# Mutations in a minibinder against a Terasakiella thioester dehydrase family protein

A tryptophan near the N-terminus of the target, a thioester dehydrase family protein from Terasakiella, lies among side chains from two helices of an 88-residue minibinder. All structures and binding effects described here are a prediction model's estimates, not measurements.

Target: MWKESKQEPDILAERHQGTLIELDLCPQSDLFQFQGHFPEQPILPGVGQLDWAVRFATDRFSLTQTIAEISQLKFRDLMLPEVQITLKLDLQKEKNRVVFSYTSGEKTFSSGIIKLSDQ

Starting binder: GLSPKQYFEALNEIVDSYEDKKDPKELAELVYGAAKTIIIRAKEDLTEERIKEVKEIIELFKEKLKELGADNEIIELMDKEAEKILNN

Predicted starting complex, target first:
Amino acid sequence: MWKESKQEPDILAERHQGTLIELDLCPQSDLFQFQGHFPEQPILPGVGQLDWAVRFATDRFSLTQTIAEISQLKFRDLMLPEVQITLKLDLQKEKNRVVFSYTSGEKTFSSGIIKLSDQ
Amino acid sequence: GLSPKQYFEALNEIVDSYEDKKDPKELAELVYGAAKTIIIRAKEDLTEERIKEVKEIIELFKEKLKELGADNEIIELMDKEAEKILNN
């Protein structure tokens, strides 16, 4: 049975530089996304990482466009509970897209491109 | 937000990016986590169209979980929880 629980990570800090936003996140262990059926080591699923990136981008950039395509998805390392990570969101208006990455120090967990629909 | 179809398409890319690095159990966990994400987010907009889309995608998730060797109990749990959410 799935337990009701939080679906959003803790936001520890936030930085803005023009169209670049960085969010320091902590995926806390009691998140819904960590309720796996294989409990040896809970892992934040890649689709969950994408879901957060899309939602944060939509909210922080006040996007009104729908999403036309997700591309260049790369998932290099497993994201575990309670490890602080940084979500970087880069709105590239001229290319009508948001580029995202999740990092911790020099380590990159995942990245991808959120292409926005035309008007 | 992403549509259910877009989440499923992203899942396939994500699984492909991991395929040589992870065993079937880890991949099944990623697939199951993707299914949970799609199903729980469907609560935000339970139109007839969205429910139909999600039900179609759930069948694709079940097939992929079976291919990865997930127990029928996991698949049945997902089905049961999805019914609760989609028929609420």

Binder helix 2 runs past this tryptophan, W2, and the target's Q35–F38 loop, while helix 1 meets the F75–L78 loop. Both also touch the target helix bearing V47 and D51. Every mutation is in the binder, and each variant is compared with its parent, the best design up to that point.

## K36R/T37L

K36R/T37L raises predicted affinity and becomes the parent. In helix 2, arginine keeps the lysine's contacts with target W2, F32 and Q35, including backbone hydrogen bonds, and adds a hydrogen bond to the Q35 side chain. Leucine meets target V47 and D51 as threonine did, with more nonpolar surface. Either mutation could account for the gain.

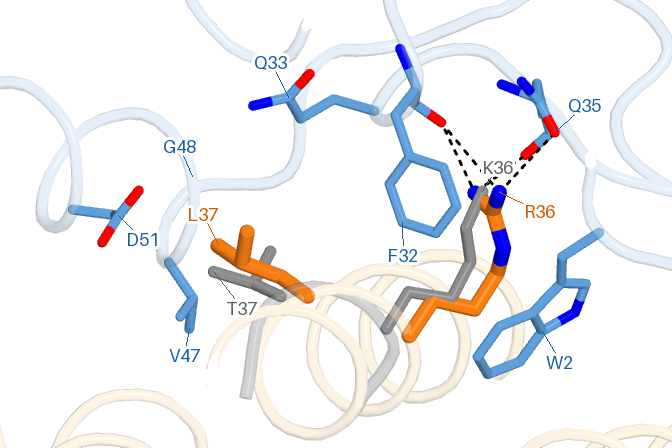
K36R/T37L near target W2, F32, Q35, V47 and D51, with old side chains gray, new ones orange and target residues blue. Only one of the repeated predictions is pictured each time, with dashes for its possible hydrogen bonds; the description keeps to bonds found in a majority of the models.

## K43Q

K43Q leaves computed binding essentially unchanged and is not kept. The helix 2 lysine forms a salt bridge with target E4, whereas glutamine finds no lasting partner. That charge pair appears dispensable, as exposed salt bridges often are.

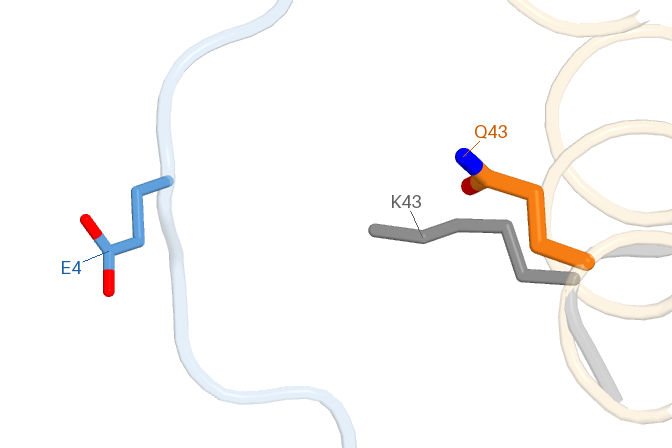
K43Q beside target E4.

## I14Q/Y18F

With I14Q/Y18F in helix 1, the modelled interaction gets stronger, and both mutations carry forward. Glutamine gives up the isoleucine's contact with target V47 but stays against F75 and hydrogen-bonds to the G46 backbone. Phenylalanine loses the tyrosine's hydrogen bond to the target F75 backbone, yet lies along the whole F75–L78 stretch. The polar anchor, the broader ring contact or both may be responsible.

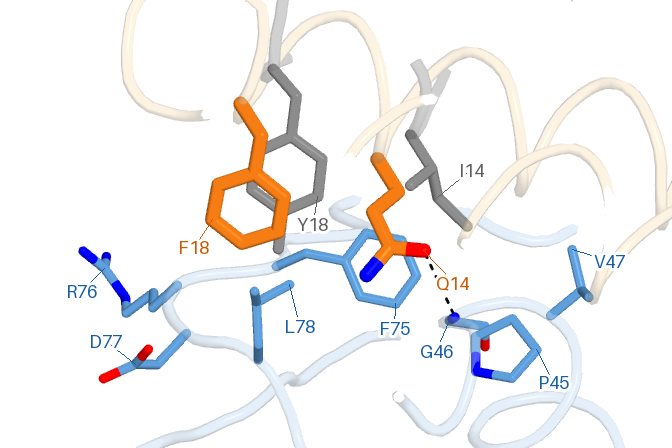
I14Q/Y18F with target G46, V47 and F75–L78.

## I39L/I85V

I39L/I85V is predicted to diminish binding, so the parent stands. I39 in helix 2 touches target W2, but leucine does not hold that contact. Position 85 in helix 4 has no consistent target contact with either side chain. Binder Y32 also loses its hydrogen bond and packing with W2, suggesting a loosened seat for the tryptophan.

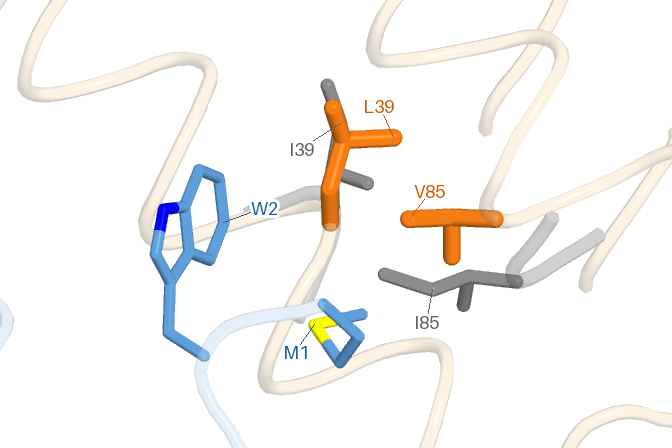
I39L/I85V near target M1 and W2.

## L2I/Y32F

Computed binding goes down sharply with L2I/Y32F, which is discarded. Binder L2, in the N-terminal loop, reaches target L50, V54, I67 and I70; isoleucine retains only L50 and V54. In helix 2, binder Y32 hydrogen-bonds to target W2 and rests against W2, G36 and H37, while phenylalanine only grazes H37 and F38. This variant cannot separate the two losses.

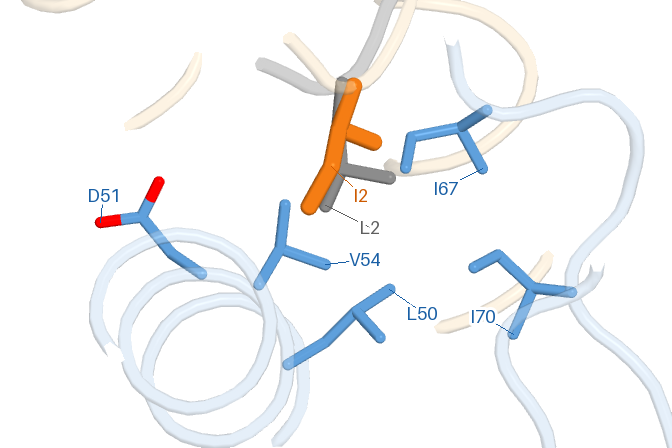
L2I among target L50, V54, I67 and I70.

## K22F/Y32F

K22F/Y32F is much less likely to bind, by the model, and is also dropped. At loop position 22, phenylalanine extends the lysine's contact with target L78 to F38 and I43. The binder's new F32 still touches target W2 but cannot hydrogen-bond to it. Y32F, shared with the previous variant, is the likelier cause.

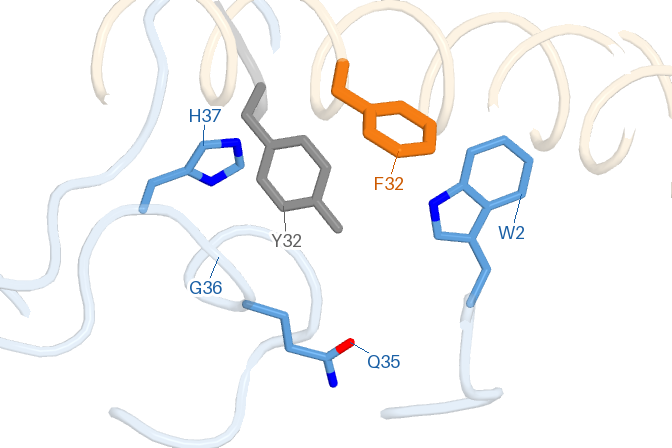
Y32F beside target W2, G36 and H37.

## E29L/A34K

Predicted affinity is far lower for E29L/A34K, and the parent is retained. The model cannot place this variant reliably, so only the old helix 2 contacts offer clues. Binder E29 hydrogen-bonds to the backbone of target H37 and F38, which a leucine side chain cannot do. Binder A34 sits against target V47, where a long, charged lysine may fit poorly.

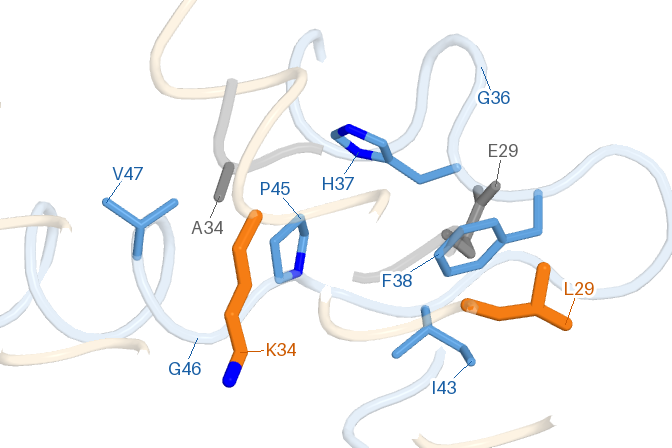
E29L/A34K with target H37, F38 and V47.

## Y32F

Y32F alone makes the modelled interaction much weaker and is not adopted. Without the hydroxyl, the ring loses its hydrogen bond and contact with target W2, keeping only H37. Binder R36 also loses its hold on W2 and its hydrogen bond to the target Q35 side chain. The hydroxyl probably organizes this region, and its removal is enough to explain both earlier Y32F results.

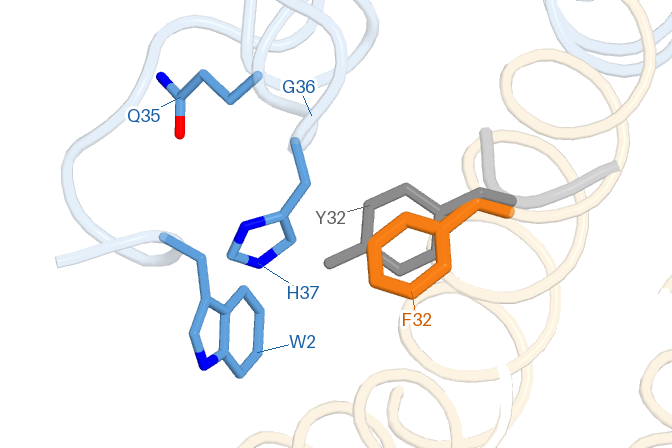
Y32F with target W2, Q35, G36 and H37.

## R36K/E44D

Computed binding goes down with R36K/E44D, leaving the parent in place. Lysine preserves the packing and backbone hydrogen bonds at position 36 but misses the target Q35 side chain. Farther along helix 2, aspartate keeps the glutamate's salt bridge with target R55. This fits a benefit from arginine, although the shorter acid may also cost something.

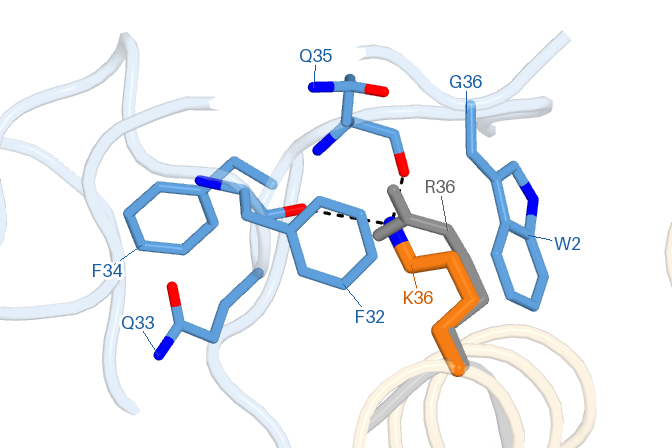
R36K near target W2, F32 and Q35.

## I40L

I40L makes no appreciable difference to predicted affinity and is not carried forward. Leucine maintains this helix 2 position's contact with target F32 and also reaches Q7. Either aliphatic shape seems adequate here.

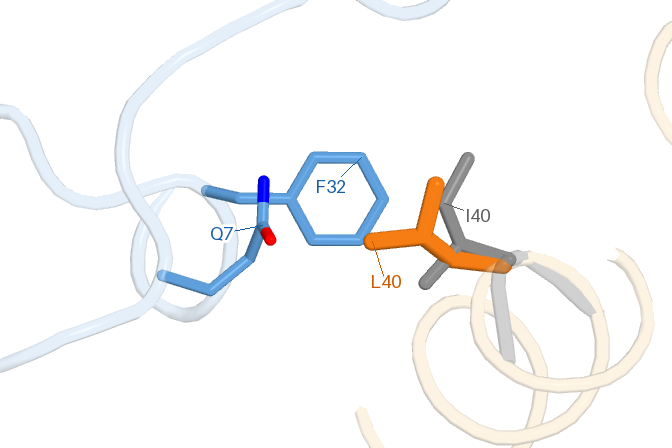
I40L between target Q7 and F32.

## A34G/L37F

A34G/L37F is less likely to bind, by the model, and is set aside. Glycine removes the methyl group resting on target V47 and tends to destabilize helices. Phenylalanine keeps the leucine's contacts with target V47 and D51 and adds F32, Q33 and G48. The larger ring may displace the binder, since its Q6 loses a hydrogen bond to the target I67 backbone, but the glycine could equally be at fault.

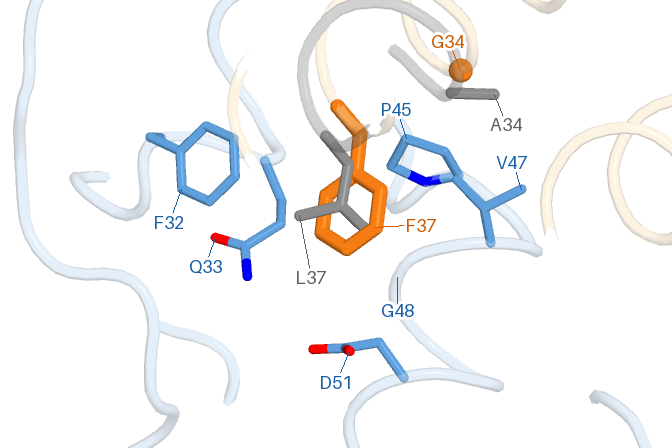
A34G/L37F around target F32, Q33, V47 and D51.

## E26I

E26I is predicted to boost binding and becomes the new parent. Early in helix 2, glutamate lies against target I43, whereas isoleucine contacts L78. A nonpolar side chain plausibly suits this hydrophobic patch better than a carboxylate, which is costly to shield from water.

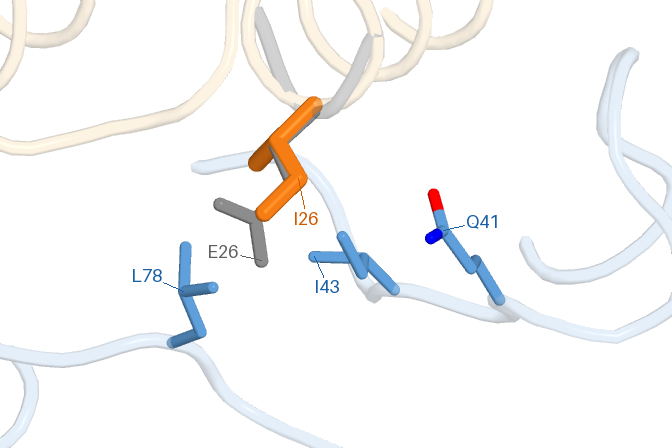
E26I near target Q41, I43 and L78.

## L2I/I40L

With L2I/I40L, the modelled interaction is about as strong as before, and the parent stays. Isoleucine at binder position 2 keeps target L50 and V54, gaining D51 while losing I67 and I70. L40 again touches target Q7 and F32. Because I40L alone was neutral, L2I appears tolerated too.

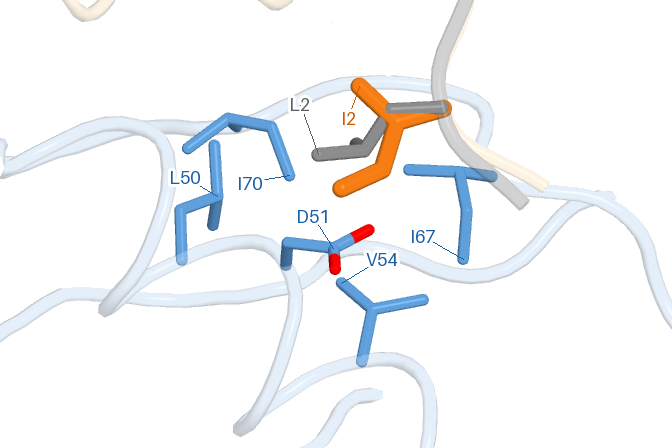
L2I with target L50, D51, V54, I67 and I70.

## A34I/R36E

A34I/R36E lowers predicted affinity markedly and is not retained. Isoleucine still meets target V47, though its bulk may crowd the site. Glutamate touches only target F32, giving up the arginine's hydrogen bonds and its contacts with W2 and Q35. Unlike arginine or lysine, a carboxylate cannot donate hydrogen bonds to backbone carbonyls, a likely but unisolated cause of the drop.

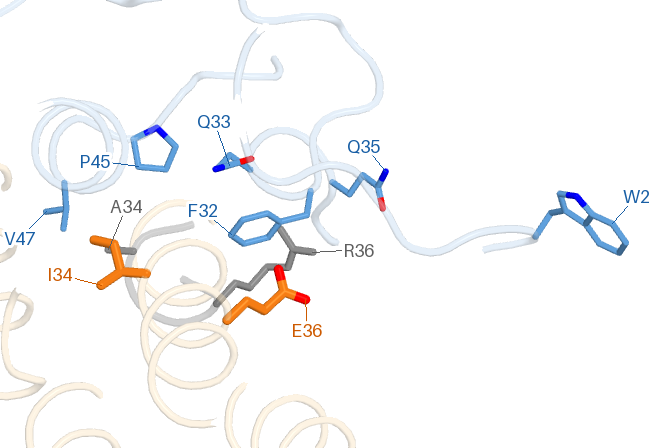
A34I/R36E near target W2, F32, Q35 and V47.

## L2F/E13S

The modelled interaction gets weaker with L2F/E13S, so neither mutation is kept. Phenylalanine reaches the same target residues as binder L2. In helix 1, serine hydrogen-bonds to the target L73 backbone and still touches that residue, but loses the glutamate's contact with F75. That loss or a poorer fit of the ring may matter; the contacts do not settle which.

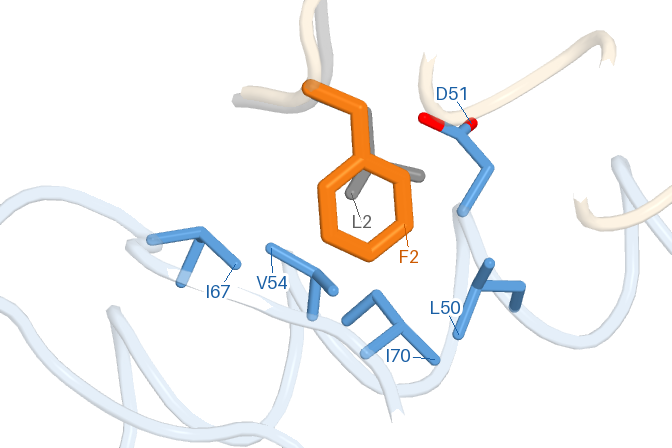
L2F among target L50, V54, I67 and I70.

## Q14R

Q14R is far less likely to bind, by the model, and is discarded. The parent's glutamine hydrogen-bonds to the target G46 backbone beside F75, but the arginine variant yields no dependable bound structure. A site that accommodates isoleucine and glutamine may lack room for a longer, charged side chain.

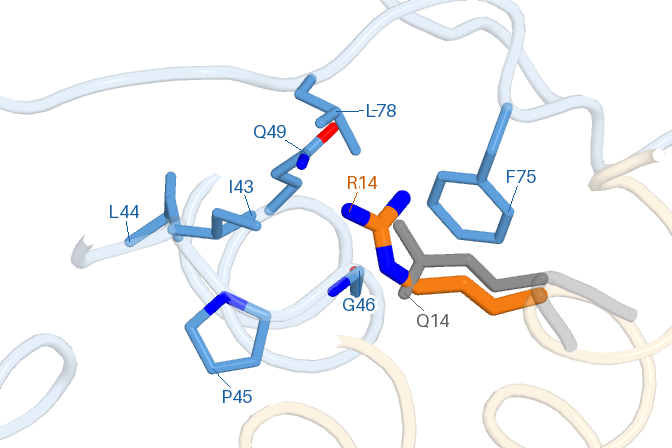
Q14R near target P45, G46 and F75.

## What the predictions favor

The best design is I14Q/Y18F/E26I/K36R/T37L, whose predicted affinity is much higher than that of the starting binder.

Final binder: GLSPKQYFEALNEQVDSFEDKKDPKILAELVYGAARLIIIRAKEDLTEERIKEVKEIIELFKEKLKELGADNEIIELMDKEAEKILNN

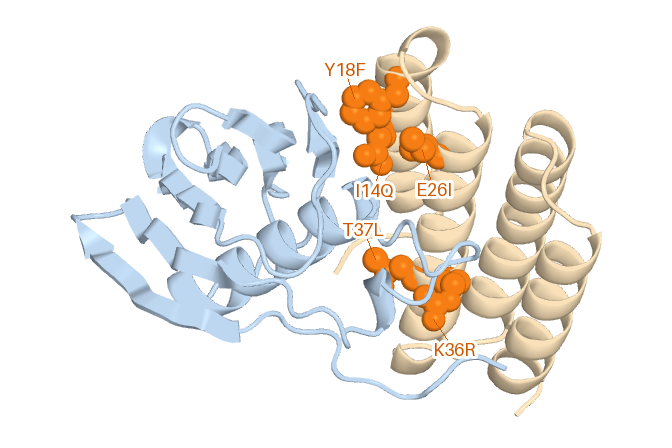
The final complex, with the target pale blue, the binder pale orange and side chains that differ from the start as orange spheres.

Around target W2 and the Q35–F38 loop, the predictions favor hydrogen bonding combined with packing. The clearest preference is tyrosine at binder position 32, where removing the hydroxyl alone is very costly. Paired mutations give less certain support to arginine at 36, glutamate at 29 and isoleucine at 39.

Toward target F75–L78, the model prefers nonpolar isoleucine to glutamate at binder position 26. It also favors phenylalanine at 18 together with glutamine at 14, which reaches the target G46 backbone. Against target V47, the best design has a small alanine at 34 and leucine at 37; every variant replacing that alanine fares worse, though always alongside another mutation.

Binder positions 2 and 40 accept leucine or isoleucine, and the salt bridge from 43 appears optional. The predictions argue most directly against phenylalanine at 32 and arginine at 14, and more tentatively against an acid at 36. Added contacts alone do not ensure higher computed binding.